The surface this nanobody covers on the DUF2185 domain-containing protein from Sphingobacterium is a stretch of strands edged by loops. The target's strands present aromatic and aliphatic side chains, its loops supply several acidic ones, and its C-terminal tail forms part of the site.

Target sequence: MELINYFSDANEAVLTTSFVLNKTDQITRVYHHLEDGMWEFISDRAVEESDYKVISMEEILNTDEELLSLSDMERGFFAYRKEPNGTFEIKPSIL

Starting nanobody: QVQLQESGGGLVQPGGSLRLSCAASGFTSRIETYSWVRQAPGEGREWVSSIHKAVGATYYDDSVKGRFTIARDNVKNTLYLLMDSLKSDDTAVYYCTTRVASDEPYGYYYVWGQGTQVTVSS

Predicted starting complex, target first:
């Protein structure tokens, strides 16, 4: 199956961090935000504002095949995994 | 706690312009995204535009791209929506909303303003 068939637009802008992009950290949290449908792919590391980066959906999906399992995750939810390369658990993100 | 107050709405002719303001106050350090959302009579809420606080990236619904501009003033802690080339379809109550990180791990709250009316009519 094509990656873009699971996500609406391969060129869609998504949020991540420099530590994910430079492979210092692996992705442990993925958000699909309610207000604008923005996707955010981050690690557990506490970061400064300057560490956030915007890239394409295609680029971030190429980093980890497990991300494909999240394509059906609706807005207002996030996915978390305790270990790198572990299975994501999906929960509501809005309290 | 974050509080939001919109202003700048009004009656304008098609092709006209307005600038909406949203003053944010209270504990704003946990705000991650500022957004404008609108609601026309008898309709659901429609997302218009967002700005991500940390990266300053801006996003627009296709219906407003090229006509609307979202901006934020860090000093005044104020969000703006500059609306040009207004059409009758833009008539709505415009709400400012923020996504705010909670104390609980990984969760968010949304804070909403009271809304400001924009009416585009000849």
């Amino acid at each position: 199956m094509e990656l873009i068939n699971y996500f609406s637009d391969a060129n869609e802008a998504v949020l991540t961090t420099s530590f994910v992009l430079n492979k210092t950290d692996q992705i442990t949290r993925v958000y699909h935000h309610l207000e604008d449908g923005m996707w955010e792919f981050i690690s557990d590391r506490a970061v400064e504002e300057s560490d956030y980066k915007v890239i394409s959906m295609e680029e971030i999906l190429n980093t980890d095949e497990e991300l494909l399992s999240l394509s059906d995750m609706e807005r207002g939810f996030f996915a978390y995994r305790k270990e790198p390369n572990g299975t994501f658990e999906i929960k509501p993100s809005i309290l | 706690q974050v509080q939001l107050q919109e202003s700048g709405g009004g009656l304008v002719q098609p092709g006209g312009s307005l600038r909406l303001s949203c003053a944010a106050s209270g504990f704003t350090s946990r705000i991650e995204t500022y957004s404008w959302v609108r609601q026309a009579p008898g309709e659901g809420r429609e997302w218009v535009s967002s700005i991500h606080k940390a990266v300053g990236a801006t996003y627009y619904d296709d219906s407003v791209k090229g006509r609307f501009t979202i901006a934020r003033d860090n000093v005044k802690n104020t969000l703006y929506l500059l609306m040009d080339s207004l059409k009758s379809d833009d008539t709505a109550v415009y709400y400012c909303t923020t996504r705010v990180a909670s104390d609980e791990p990984y969760g968010y709250y949304y804070v909403w303003g009271q809304g400001t009316q924009v009416t585009v009519s000849s």

Numbering runs sequentially along each chain and follows no antibody scheme. All structures and binding effects here are computed predictions, not measurements.

At the start, the binder's CDR2 lies against target L15, D36, M38 and Y52, while CDR3 reaches from target R29 through E35 and across to F78, Y80 and the tail. Each design adds one mutation to the working design, the best so far, which is initially the starting nanobody.

S102→T adds a methyl group to a CDR3 serine that only grazes target L95. Our model estimates that this mutation diminishes binding. The threonine makes no lasting contact, although binder P105 gains a backbone hydrogen bond to target R29. A branched side chain may shift the loop, but the contacts do not clearly explain the loss.

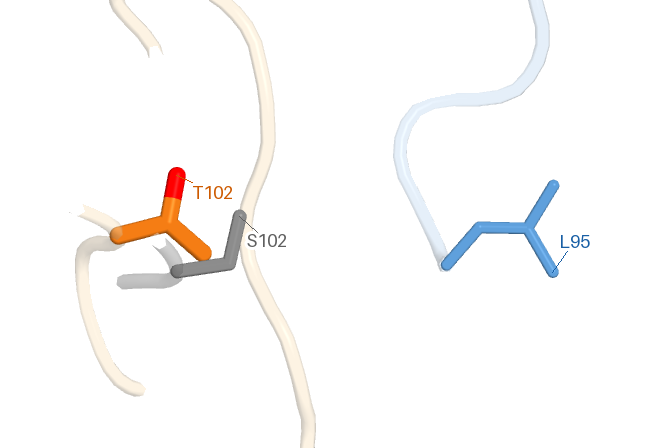
S102→T beside target L95, with the old side chain in gray, the new one in orange and target residues in blue. The close-ups each come from a single predicted structure, whose polar contacts are dashed; only those that persist from model to model count as bonds in the text.

G107→L puts a side chain on a CDR3 glycine that lightly brushes target S93 and L95. When it is introduced into the working design, predicted binding is essentially unchanged, and the mutation is not kept. The leucine settles against both tail residues, and binder R99 gains a salt bridge to target E40. However, R99 loses its salt bridge and packing with target E35, and binder T33 also leaves E35, so the gains and losses may cancel.

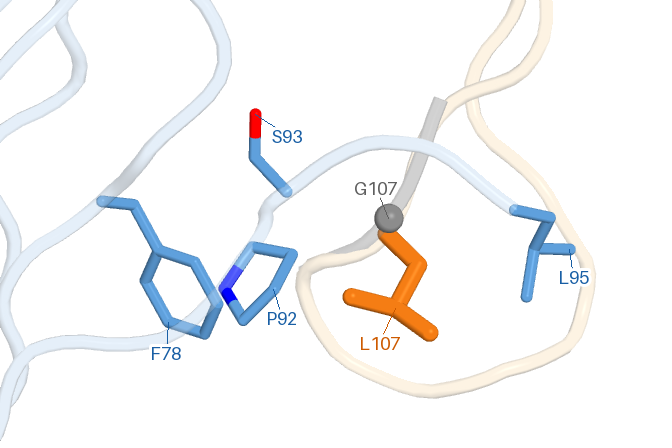
G107→L with target F78, P92, S93 and L95.

S35→G removes the side chain of a CDR1 serine in marginal contact with target E35. After this mutation, the binder is expected to lose affinity relative to the working design. It docks in a different orientation, with the glycine just reaching target L95. The serine may help support the original binding surface, a role that flexible glycine would fill poorly.

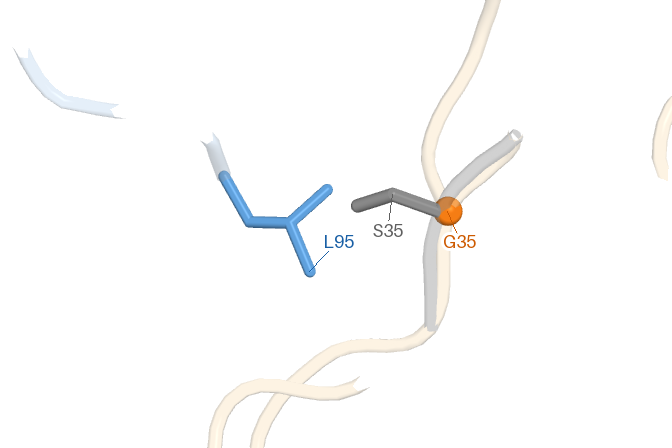
S35→G near target L95, with the old binder laid onto the new pose.

A54→N places an amide where a CDR2 alanine rests against target E49 and Y52. The change is predicted to hurt binding severely. No reliable complex emerges, so there are no new contacts to inspect. Possibly the space beside the target's tyrosine suits a methyl group better than a larger, polar one.

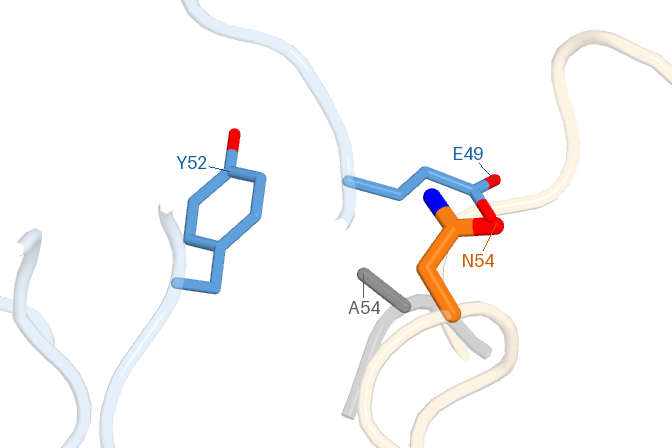
A54→N with target E49 and Y52, the variant laid onto the earlier design's pose.

K53→E reverses the charge of a CDR2 lysine at the edge of contact with target E49. Evaluated computationally, the mutation greatly hurts binding. The binder's placement becomes uncertain, and repulsion between the new glutamate and target E49 is a plausible cause.

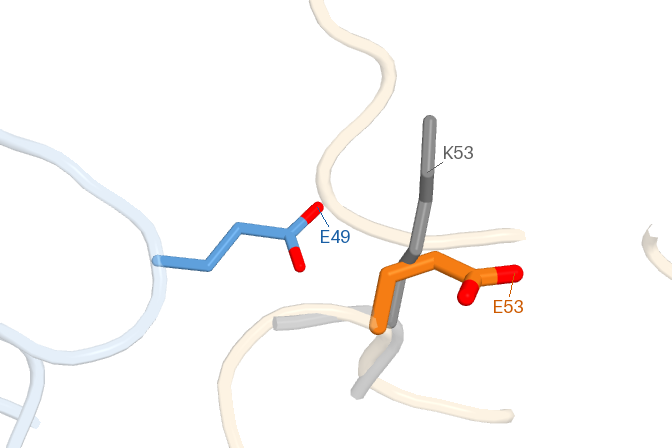
Binder K53→E beside target E49.

Y110→V shortens a CDR3 tyrosine that lies against target L34, E35 and I94 and hydrogen-bonds to E35 and the backbone of L34. Carrying it, the binder is predicted to bind far worse than the working design. The model cannot settle on a bound arrangement. Valine has neither the ring's reach nor its hydroxyl, so it probably gives up both packing and hydrogen bonding.

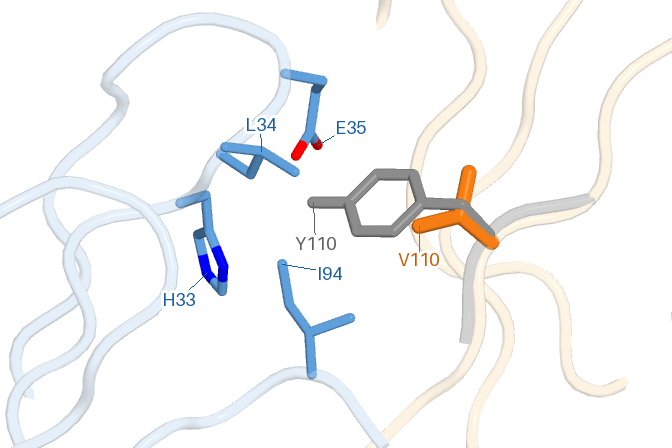
Y110→V with target H33, L34, E35 and I94, the variant laid onto the earlier design's pose.

R99→H replaces a CDR3 arginine that presses against target H33 and E35, hydrogen-bonding to the first and forming a salt bridge with the second. Our model estimates that this sharply diminishes binding, and it offers no trustworthy pose. Histidine is shorter and mostly uncharged at neutral pH, which likely makes it a poor partner for the acidic loop.

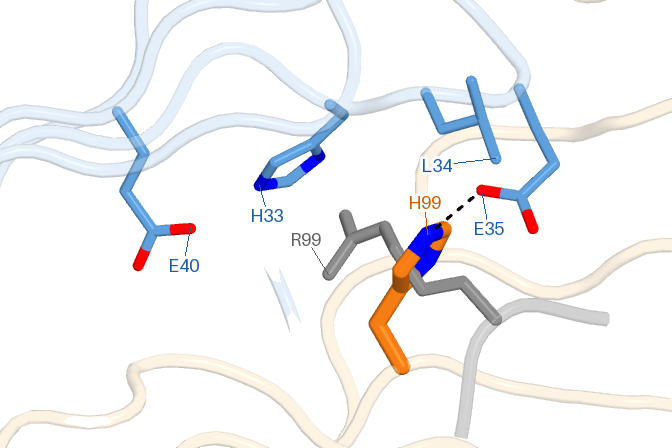
R99→H with target H33, L34, E35 and E40.

E104→L makes a hydrophobic residue of a CDR3 glutamate that leans on target L95. When it enters the working design, predicted binding is greatly weakened, and the complex is poorly defined. Leucine beside leucine looks like a natural match, so the original contact does not explain the result. The glutamate may matter for the loop's shape or its exposure to water.

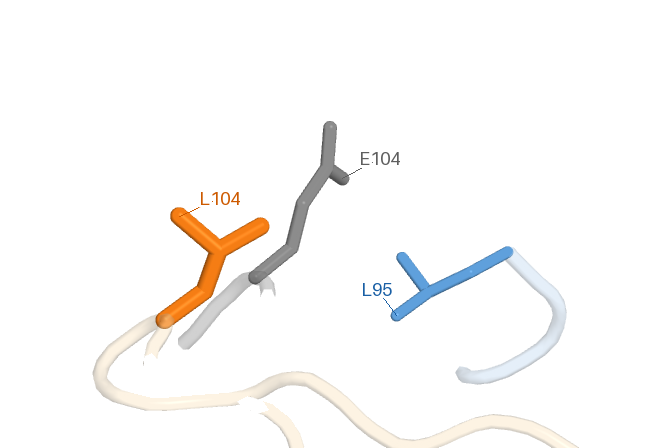
E104→L beside target L95.

Y110→K puts a flexible, positive chain in place of the tyrosine that spans target L34, E35 and I94. After this mutation, the binder shows a large computed loss in affinity and has no dependable docking position. Lysine could in principle pair with target E35, but this result and the valine one together suggest that the site needs the tyrosine's ring, its hydroxyl or both.

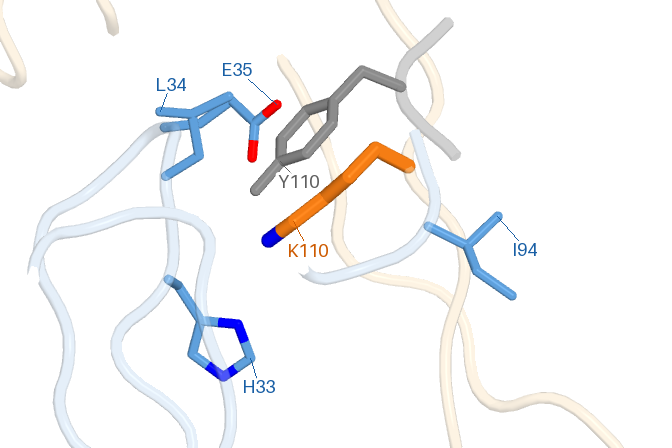
Y110→K with target H33, L34, E35 and I94.

Y109→F removes the hydroxyl from a CDR3 tyrosine that only skims target L95. The change badly hurts modelled binding and leaves the pose unresolved. So faint a contact cannot account for the loss, though the hydroxyl might help organize the binder's own loop.

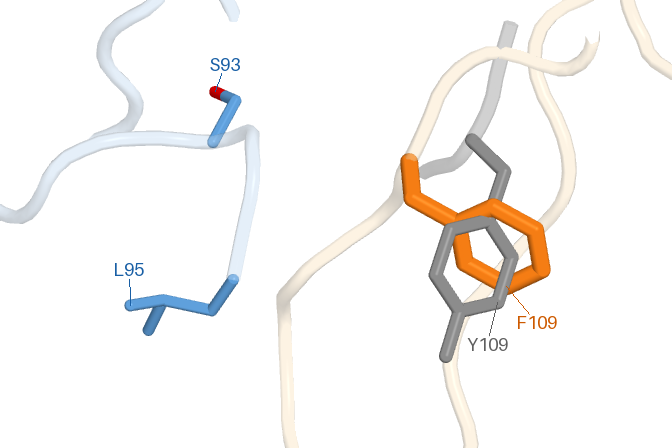
Y109→F with target S93 and L95.

V55→N makes a polar residue of a CDR2 valine nestled among target L15, Y52 and V54. Binding is computed for this mutation, which hurts it heavily. No convincing complex forms. The likely reason is that an amide must shed water to enter this hydrophobic patch and finds little hydrogen bonding in return.

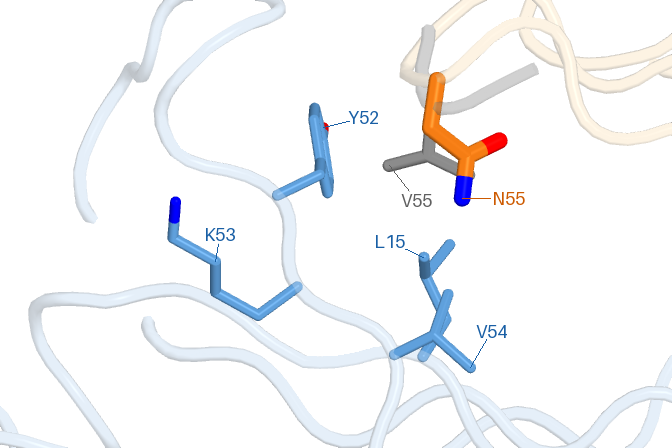
V55→N with target L15, Y52, K53 and V54.

A54→I brings a larger hydrophobic side chain to the alanine position beside target E49 and Y52. Carrying it, the binder is expected to bind worse than the working design. Isoleucine keeps the contact with E49 but loses Y52. Since asparagine also fares poorly, size appears to be a constraint here, with polarity perhaps adding a further cost.

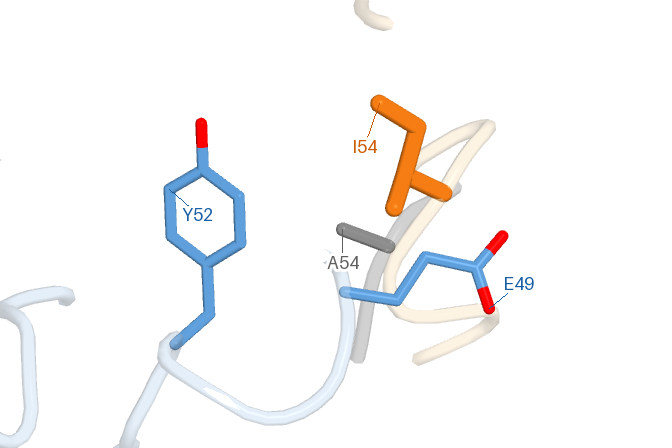
A54→I with target E49 and Y52.

Y106→L removes a CDR3 ring that lies against target R29, F78 and Y80, at a position whose backbone hydrogen-bonds to target Y31. Our model estimates that binding is greatly diminished, and it cannot place the binder with any certainty. Leucine probably cannot reproduce the broad, flat contact that a ring makes with aromatic and arginine side chains.

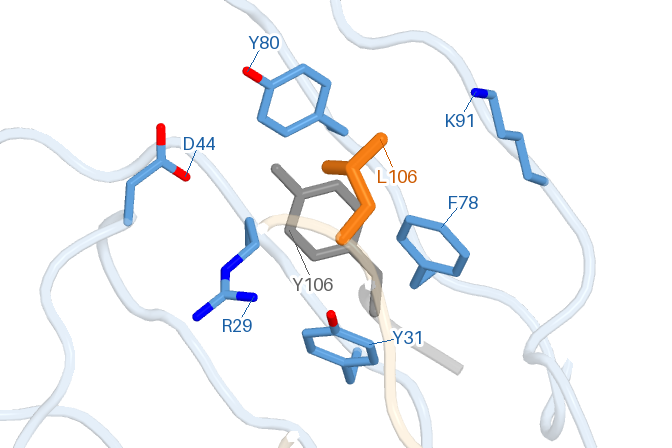
Y106→L with target R29, Y31, D44, F78, Y80 and K91.

Y106→F keeps the ring that meets target R29, F78 and Y80 and removes only its hydroxyl. When it is introduced, predicted binding is again much weaker, with no credible bound structure. An aromatic ring alone therefore seems insufficient. Both replacements lack the hydroxyl, but the contacts do not show why it should matter, since the hydrogen bond to target Y31 uses the backbone.

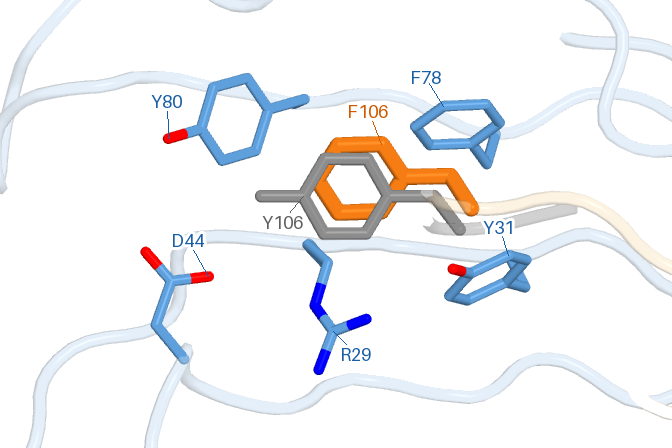
Y106→F with target R29, Y31, D44, F78 and Y80, the variant laid onto the earlier design's pose.

E104→F sets an aromatic ring in place of the glutamate next to target L95. After this mutation, the binder is predicted to show a steep loss in affinity, and its position on the target is undetermined. As with leucine, the result suggests that the glutamate's charge or polarity is worth more than added hydrophobic surface.

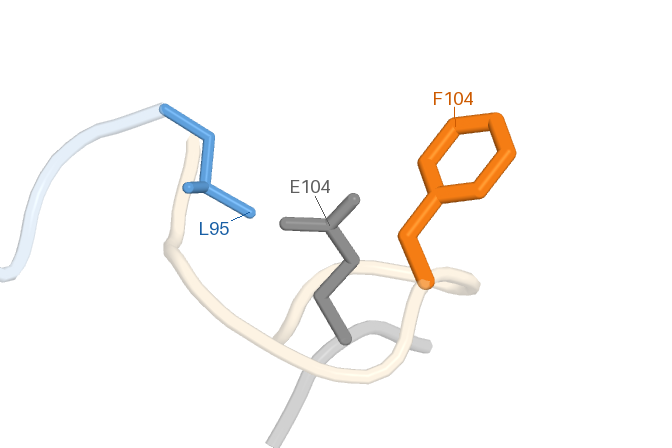
E104→F beside target L95, the variant laid onto the earlier design's pose.

Y59→M exchanges a CDR2 tyrosine that rests on target M38 for a slimmer, flexible side chain. The change is predicted to help binding, and this becomes the working design. Methionine retains the contact with M38 and also reaches target D36. It may follow the contour of this surface more closely than a rigid ring can.

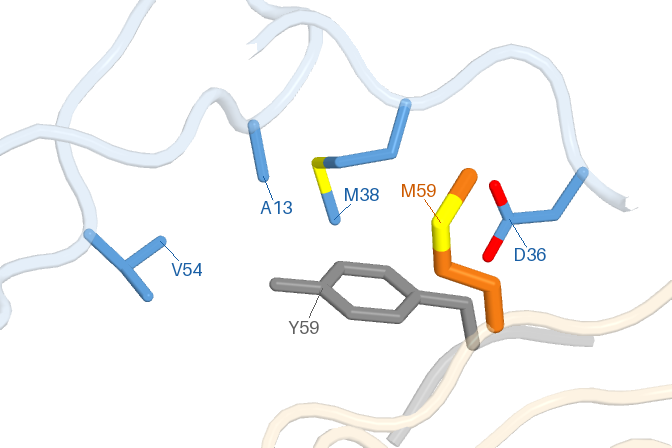
Y59→M with target A13, D36, M38 and V54.

V55→H, made with binder M59 in place, substitutes an imidazole for the valine among target L15, Y52 and V54. Evaluated in the model, it hurts binding substantially and is not kept. Histidine still meets L15 and Y52 but loses V54. Together with the asparagine result, this suggests that the patch prefers a compact, nonpolar side chain.

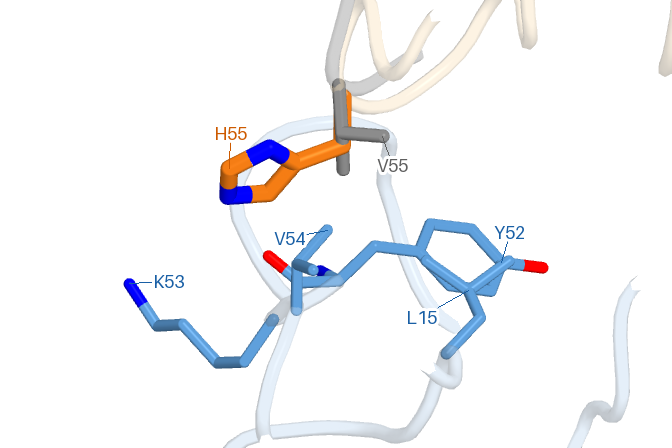
V55→H with target L15, Y52, K53 and V54.

K53→N gives the binder a shorter, neutral residue in place of the lysine that just reaches target E49. Carrying it, the binder is predicted to bind far worse than the working design. Asparagine remains in faint contact with E49, and binder V55 gains a contact with the target's own K53. These small shifts explain little, but both replacements of the binder's lysine remove a positive charge, so attraction to the acidic target may be what is lost.

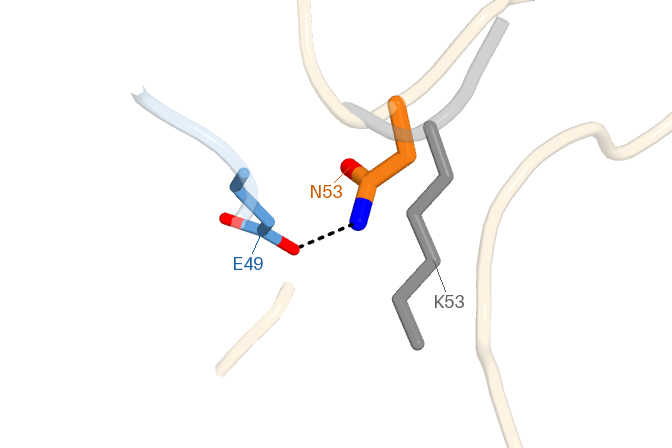
Binder K53→N beside target E49.

G107→L is now made alongside M59, again replacing the glycine that brushes target S93 and L95. Our model estimates that it greatly boosts binding, and it is carried forward. The leucine fits against target F78 as well as S93 and L95, binder V55 gains a contact with target K53, and binder T33 and R99 keep their hold on target E35. The leucine probably fills a gap between strand and tail, this time at no cost to the acidic loop contacts. The earlier leucine design differs only at binder position 59, so the benefit depends on that background, though the contacts do not reveal how the positions are coupled.

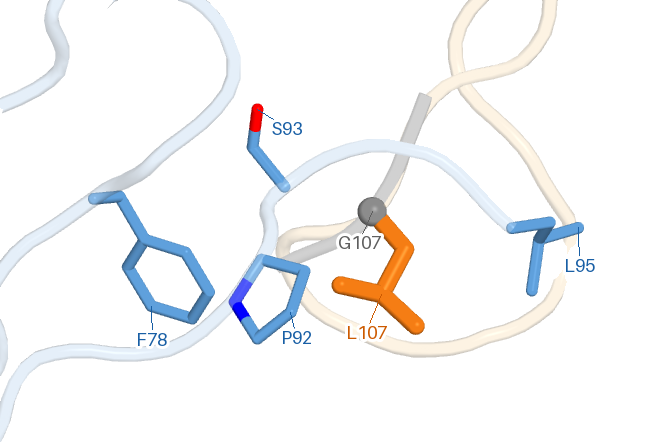
G107→L with target F78, P92, S93 and L95.

The best design overall carries Y59→M + G107→L. Its interface is modelled with confidence, and it is predicted to bind far better than the starting nanobody.

Final sequence: QVQLQESGGGLVQPGGSLRLSCAASGFTSRIETYSWVRQAPGEGREWVSSIHKAVGATMYDDSVKGRFTIARDNVKNTLYLLMDSLKSDDTAVYYCTTRVASDEPYLYYYVWGQGTQVTVSS

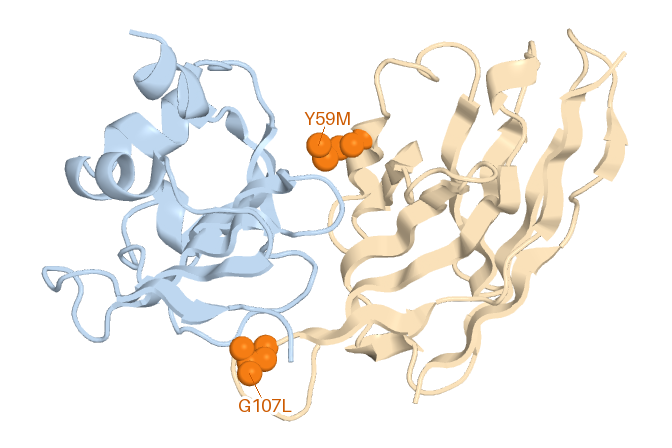
The whole final complex, with the target in pale blue, the binder in pale orange and the side chains that differ from the start as orange spheres.

The predictions favor a binder that meets this target's acidic loops with positive charges and hydrogen bond donors. Binder R99 forms a salt bridge with target E35, supported by hydrogen bonds from binder T33 and Y110, and binder K53 pairs with target E49. Binder S50 and H52 hydrogen-bond to target D36, and binder Y108 bonds backbone to backbone with the target's tail, although no mutation tests these three positions.

On the hydrophobic patches, the predictions favor a close fit. In CDR2 that means a small alanine at 54, a compact valine at 55 and a flexible methionine at 59. In CDR3 it means tyrosines at 106 and 110 and, in the presence of M59, a leucine at 107 that reaches from target F78 to the tail.

They disfavor removing the positive charge at binder 53 or 99, enlarging 54, making 55 polar, making 104 hydrophobic, or replacing the tyrosines at 106, 109 and 110, even with phenylalanine at the first two. Light contact is also a poor guide to which positions are free to change: binder S35, K53, S102 and Y109 scarcely reach the target at the start, yet every substitution tried at them lowers predicted binding.